The binder covered a mostly helical surface of a TerB family tellurite resistance protein from a Saprospiraceae bacterium, along with neighboring loops. It was an 83-residue minibinder whose second helix made most of the contact. All structures here were modeled, so every effect on binding is a prediction rather than a measurement.

Target sequence: MTQGFEALNDQEFGILKDAIAWITLIIANADGKIDERETEWAQKLTKIRSYNNPSFLNAFYEEVGKEFSDTLDGLMKNLPEDKNEATAMLSGKLEQVNAILPCLDNTVAYELYHSYKSFAKHVAKASGGFLGMMSISTEESLLMELPMIEPISIDEEE

Starting binder: RKAELIAEYDRAFDALVAAGGDELERDLIDLELEFLVSFLEELERESGGHDHEHEEENLATTRALSRQLNPRRAAALAIVRAQ

Folding the sequences together gives this model.
């Protein structure tokens, strides 16, 4: 099992990996029609993240990248055409991480949770360019906070 | 365009380090990510879009750049944490 995820079985780890695709689509769907700009940007994000993070996140994103395009394609084929139904379906999928993140070491869970939020933010910014002014919609700004996922805090001496 | 990206990265990097904060490492990693993706897109534009013949070369160039930036981030964090 990938470093940091040794407590998980393959299905649990698969859910954590698939969450990257679910985040991609819940943000891309927020403006209505999903377009290739946002999914292509997300693919680049996953590739760059395989080498620009702390070592366990690099390995995690490398594993994500192996299946990412196929996972996105499969999800898009089954996604409801109604925007609100699609959001609800993807939110329900993302809620699955709530049972899994607490099984990880707290530092690992904390870093993964914030990596998810960072990923969502960068998907929402896909059309803005480097440090560009946002055209992030109100719905994207709410969804990129990932309200369906319970926050993980660092437990520094509780 | 690449020169402009680098200059913008340098300014943003210095601003984040000067501001510091509890999340400095994460903020610097996020800045690097945004910069590297933008740099990759610029390389793609220079080679005529998503040219298959240059895709691996552009990714390799971007990865090499990341290796140059990682020590800079580490050095800045060490200095800030020593204070």
């Amino acid at each position: 099992m990938t470093q940091g995820f040794e407590a998980l079985n393959d299905q649990e780890f698969g859910i954590l990996k698939d969450a990257i695709a679910w985040i991609t689509l819940i943000i891309a769907n927020a403006d209505g029609k999903i377009d290739e700009r946002e999914t292509e940007w997300a693919q680049k994000l996953t590739k760059i993240r395989s080498y620009n993070n702390p070592s366990f996140l690099n390995a995690f994103y490398e594993e994500v990248g192996k299946e990412f395009s196929d996972t996105l394609d499969g999800l898009m084929k089954n996604l409801p055409e109604d925007k609100n139904e699609a959001t609800a379906m993807l939110s329900g999928k993302l809620e699955q991480v709530n049972a899994i993140l607490p099984c990880l070491d707290n530092t690992v869970a904390y870093e993964l949770y914030h990596s998810y939020k960072s990923f969502a933010k960068h998907v929402a910014k896909a059309s803005g360019g480097f440090l560009g002014m946002m055209s992030i919609s109100t719905e994207e700004s709410l969804l990129m906070e990932l309200p369906m996922i319970e926050p993980i805090s660092i437990d520094e001496e509780e | 365009r690449k020169a402009e990206l680098i200059a913008e990265y340098d300014r943003a990097f210095d601003a984040l380090v000067a501001a510091g904060g509890d999340e400095l490492e994460r903020d610097l990693i996020d800045l690097e990510l945004e910069f590297l993706v933008s740099f990759l897109e610029e390389l793609e534009r220079e080679s005529g879009g998503h040219d298959h013949e240059h895709e691996e070369e552009n990714l390799a160039t971007t990865r090499a750049l990341s290796r140059q930036l990682n020590p800079r981030r580490a050095a800045a964090l060490a200095i800030v944490r020593a204070q």

Each candidate was made from the parent, the best design up to that point. Mutations always refer to the binder.

The first candidate combined L40M and R63Y. L40 had rested against target K44, and R63 against target Y51. Under these mutations, predicted affinity went down. The binder could not be placed reliably, which left the cause unclear.

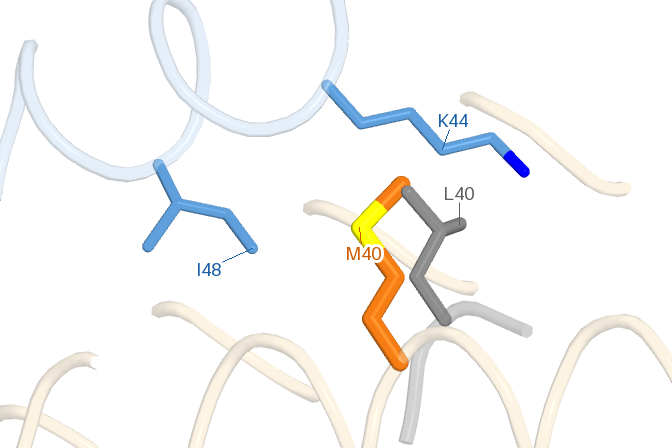
L40M beside target K44 and I48, with the old side chain in gray, the new one in orange and target residues in blue. Dashes in these pictures mark polar contacts in a single prediction; the discussion ignores those that don't recur across predictions.

Next came F35T and V37I. F35 had touched target F130, while V37 sat among target W41, K44, L45 and I48. This candidate's modeled affinity appeared far lower than the parent's. Its placement was uncertain, but losing an aromatic ring or crowding the valine's site could have been responsible.

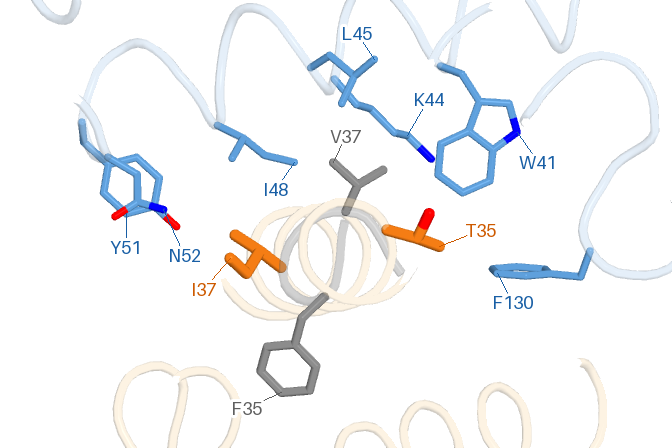
V37I and F35T with target W41, K44, L45, I48, Y51, N52 and F130.

D30N and E44Y replaced two acids. D30 had hydrogen-bonded to target S118 and touched H122, and E44 had formed a salt bridge with target K44. Removing both charges weakened predicted binding. No dependable complex emerged, though the lost salt bridge was a plausible cost.

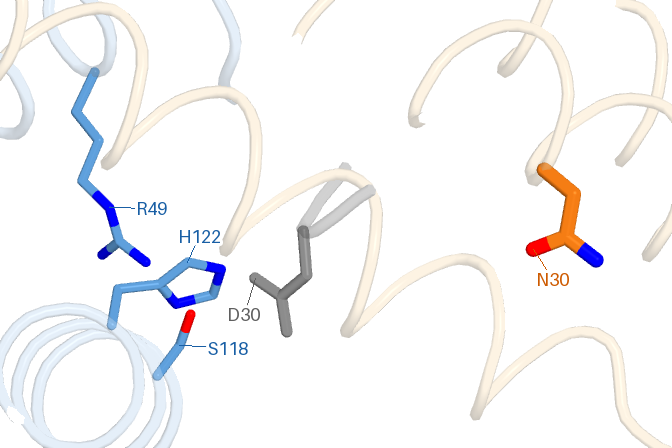
D30N, overlaid on the parent's pose, with target R49, S118 and H122.

L5Q and Y9F changed first-helix residues that both lay against target F130. Together they helped predicted binding, and the candidate became the parent. F9 kept its contact, Q5 only grazed the ring, and binder L59 eased away from target K47. Dropping the tyrosine hydroxyl may have suited the nonpolar neighbor, but neither mutation was tested alone.

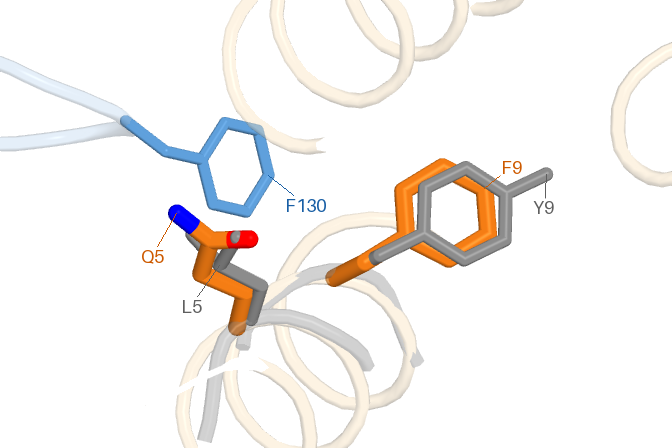
Y9F and L5Q next to target F130.

F9V was paired with D30S. F9 had leaned on target F130, and D30 had met target S118 and H122. With this pair, computed affinity dropped sharply. The model gave no trustworthy arrangement; both shorter side chains may have fallen out of reach of their partners.

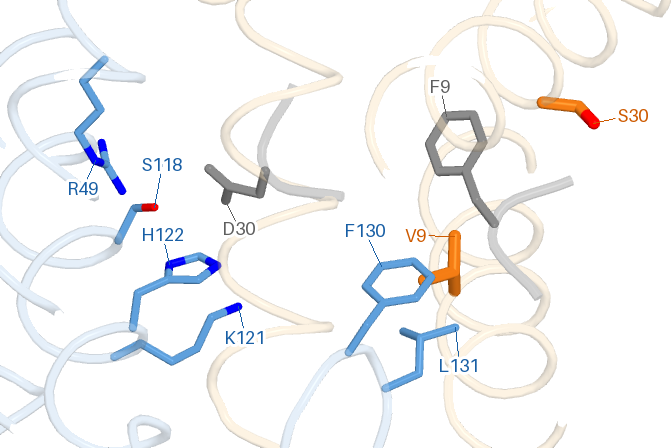
D30S and F9V, overlaid on the parent's pose, with target R49, S118, K121, H122, F130 and L131.

E34I and L59F followed. E34 had formed a salt bridge with target K125, touched F130 and hydrogen-bonded to the L131 backbone, while L59 had brushed target K47 and Y51. Compared with the parent's, the expected affinity was lower. I34 lay against target H122, and F59 against target K47. This packing probably could not repay the loss of the glutamate's polar bonds.

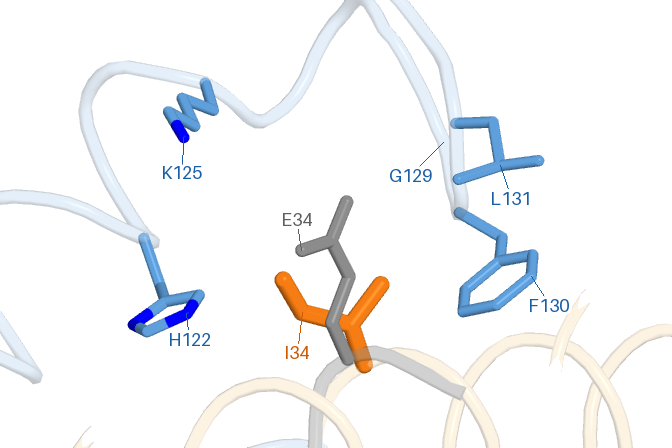
E34I with target H122, K125, G129, F130 and L131.

Another candidate carried I29S and L59W. I29 had touched target P54 and hydrogen-bonded through its backbone to target N52, and L59 had skimmed target K47 and Y51. Shrinking one side chain and enlarging the other greatly weakened modeled binding. Without a reliable structure, the contacts offered no explanation.

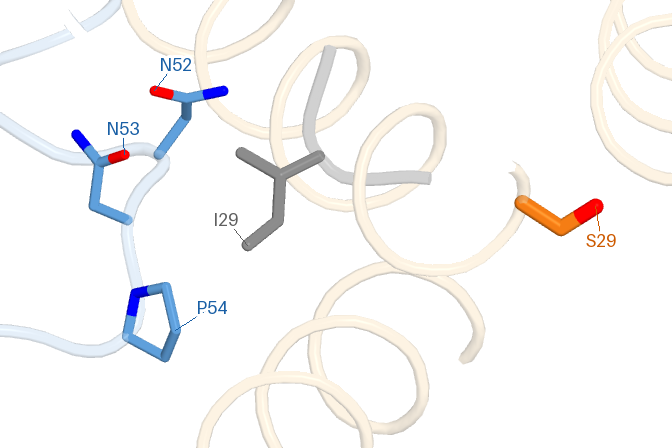
I29S, overlaid on the parent's pose, with target N52, N53 and P54.

R26V came with S38T. R26 had lain along target Y110 and H114 and formed a salt bridge with E111; S38 had touched target F130 and hydrogen-bonded to its backbone. These mutations hurt predicted binding. V26 reached only target H114, and T38 met target G129 and F130 without the hydrogen bond. Binder D30 gained bonds to target K121 and H122, but binder E25 came near the like-charged target E111. That repulsion and the lost polar bonds likely outweighed the gains.

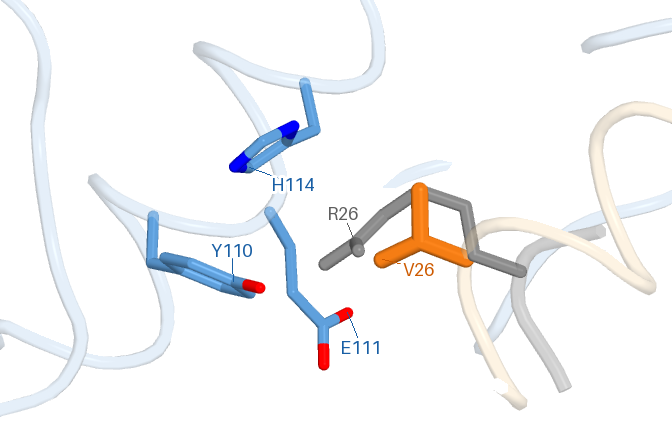
R26V with target Y110, E111 and H114.

E8D and L33I came next. E8 had touched target F130, and L33 had nestled among target L45, I48, R49 and H122. Under these mutations, predicted affinity held about steady, and the parent was kept. D8 still met target F130, while I33 lost only L45. Binder D30 gained a backbone hydrogen bond to target H122 as binder I29 lost its own to target N52, so the changes may have canceled.

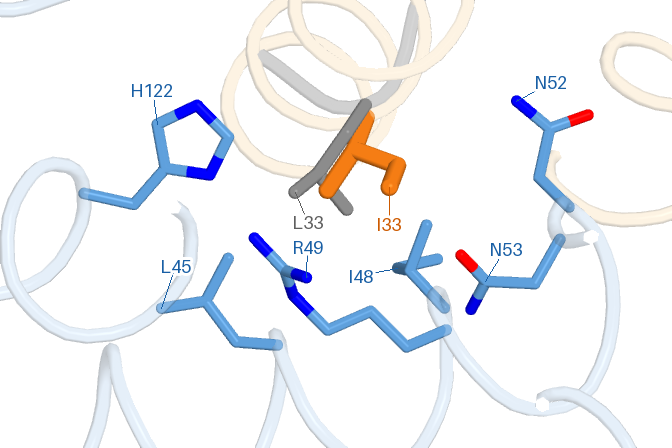
L33I with target L45, I48, R49, N52, N53 and H122.

F9W and I29Q altered the ring beside target F130 and the residue beside target N52 and P54, respectively. The candidate's computed affinity seemed far below the parent's. No convincing pose was found. Tryptophan may have been too bulky, although the effect of I29Q could not be separated.

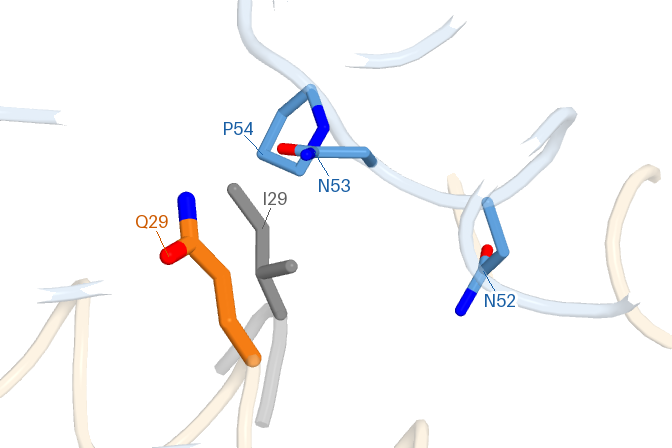
I29Q with target N52, N53 and P54.

F9I was combined with E55G. F9 had contacted target F130, whereas E55, in the third helix, had no lasting target partner. This double substitution greatly weakened predicted binding. The binder's position was unresolved, but isoleucine lacks a flat ring to offer, and glycine may have destabilized the helix.

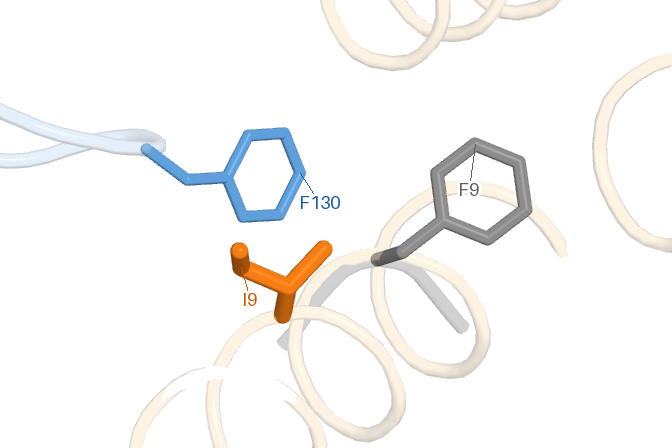
F9I, overlaid on the parent's pose, with target F130.

E8N and L40Q introduced two amides. E8 had rested on target F130, and L40 had lightly touched target K44 and I48. The pair hurt modeled binding badly. With no reliable complex to inspect, the size of the loss went unexplained.

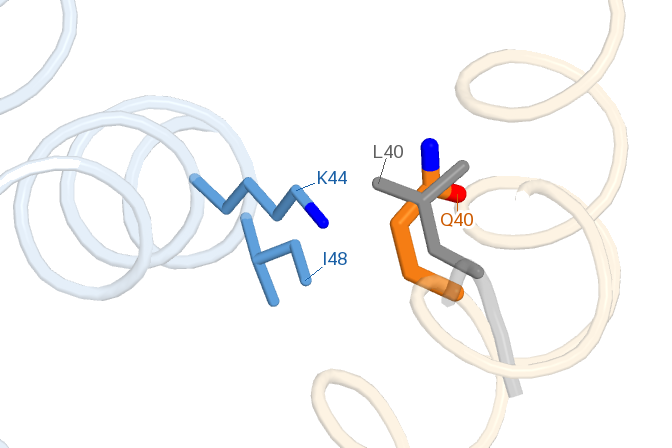
L40Q with target K44 and I48.

L33Q was paired with S47Q. L33 had sat among target L45, I48, R49 and H122, and S47 had no consistent contact. Under these mutations, predicted affinity rose greatly, and the candidate became the parent. Q33 stayed against target L45 and R49 and hydrogen-bonded to R49, N53 and both the side chain and backbone of N52. Binder E34 now reached target W41, binder L36 met target N52, and binder E41 formed a salt bridge with target R37, although binder I29 lost its backbone bond. Q47 stayed clear of the target. The likeliest cause, though not isolated, was the Q33 amide satisfying polar groups that neither leucine nor isoleucine could bond to.

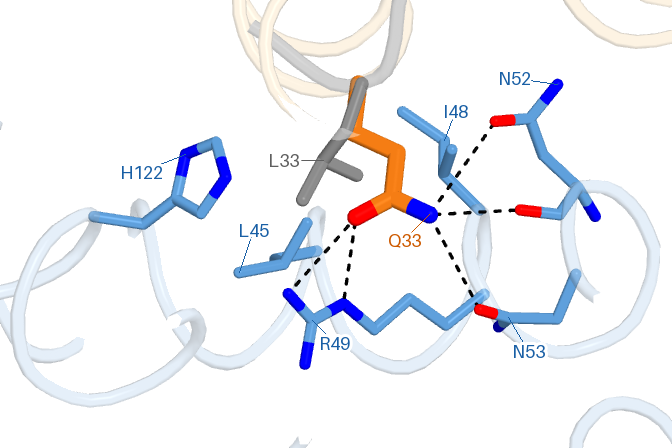
L33Q with target L45, I48, R49, N52, N53 and H122.

I6R and R26H followed. I6 had made no regular contact, while R26 had formed a salt bridge with target E111 and touched H114. Modeled affinity appeared higher than the parent's, so both mutations were carried forward. H26 hydrogen-bonded to target E111 and stayed against H114, R6 found no partner, and binder E34 lost its salt bridge to target K125. Histidine may have fitted compactly while keeping the polar link that valine lacked, though an indirect effect of R6 remained possible.

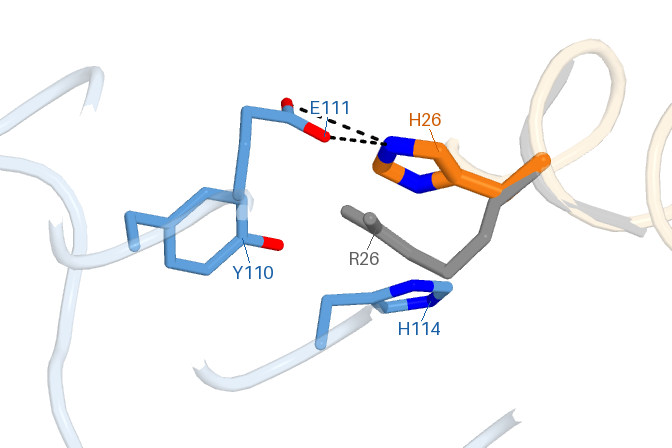
R26H with target Y110, E111 and H114.

A12N was combined with L40T. A12 had grazed target L131, and L40 had rested against target K44. These more polar side chains weakened predicted binding. N12 made no stable contact, and T40 still met target K44. Binder F9 and L31 lost target F130, and binder E34 lost target W41 while regaining K125. Looser packing around those aromatic rings was a plausible cause.

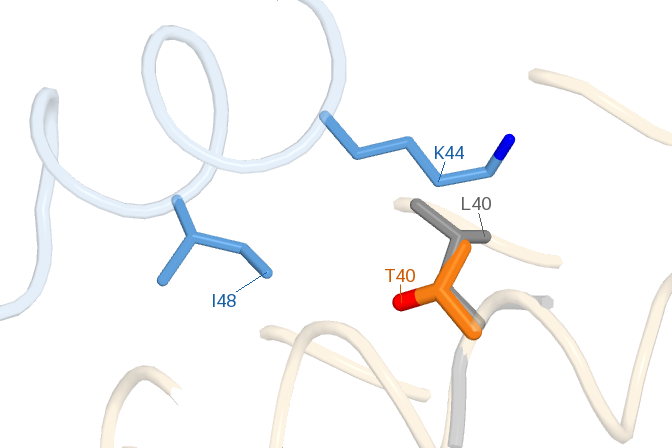
L40T with target K44 and I48.

The best design overall carried L5Q, I6R, Y9F, R26H, L33Q and S47Q. Its interface was modeled with confidence, and its predicted binding was far better than that of the starting binder.

Final binder: RKAEQRAEFDRAFDALVAAGGDELEHDLIDLEQEFLVSFLEELEREQGGHDHEHEEENLATTRALSRQLNPRRAAALAIVRAQ

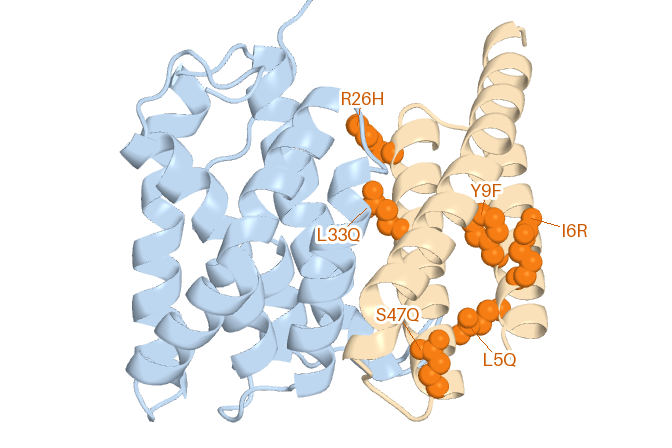
The whole final complex, with the target in pale blue, the binder in pale orange and side chains that differ from the start as orange spheres.

The predictions favored a second helix that mixed polar bonds with nonpolar packing. On the polar side were glutamine at binder position 33 for target R49, N52 and N53, and histidine at 26 for target E111 and H114. Acids completed the set: D30 for target R49 and S118, E34 for the target L131 backbone, E41 for target R37 and E44 for target K44. For packing, binder V37 sat among target W41, K44, L45 and I48, with L40 alongside, while binder F9, L31 and F35 gathered around target F130.

The predictions disfavored candidates with aliphatic residues or tryptophan at binder position 9, valine at 26, polar residues at 29, neutral residues at 30 or 34, the F35T and V37I pair, or any tested replacement of L40. Because every mutation came with a partner, these preferences at single positions remained inferences.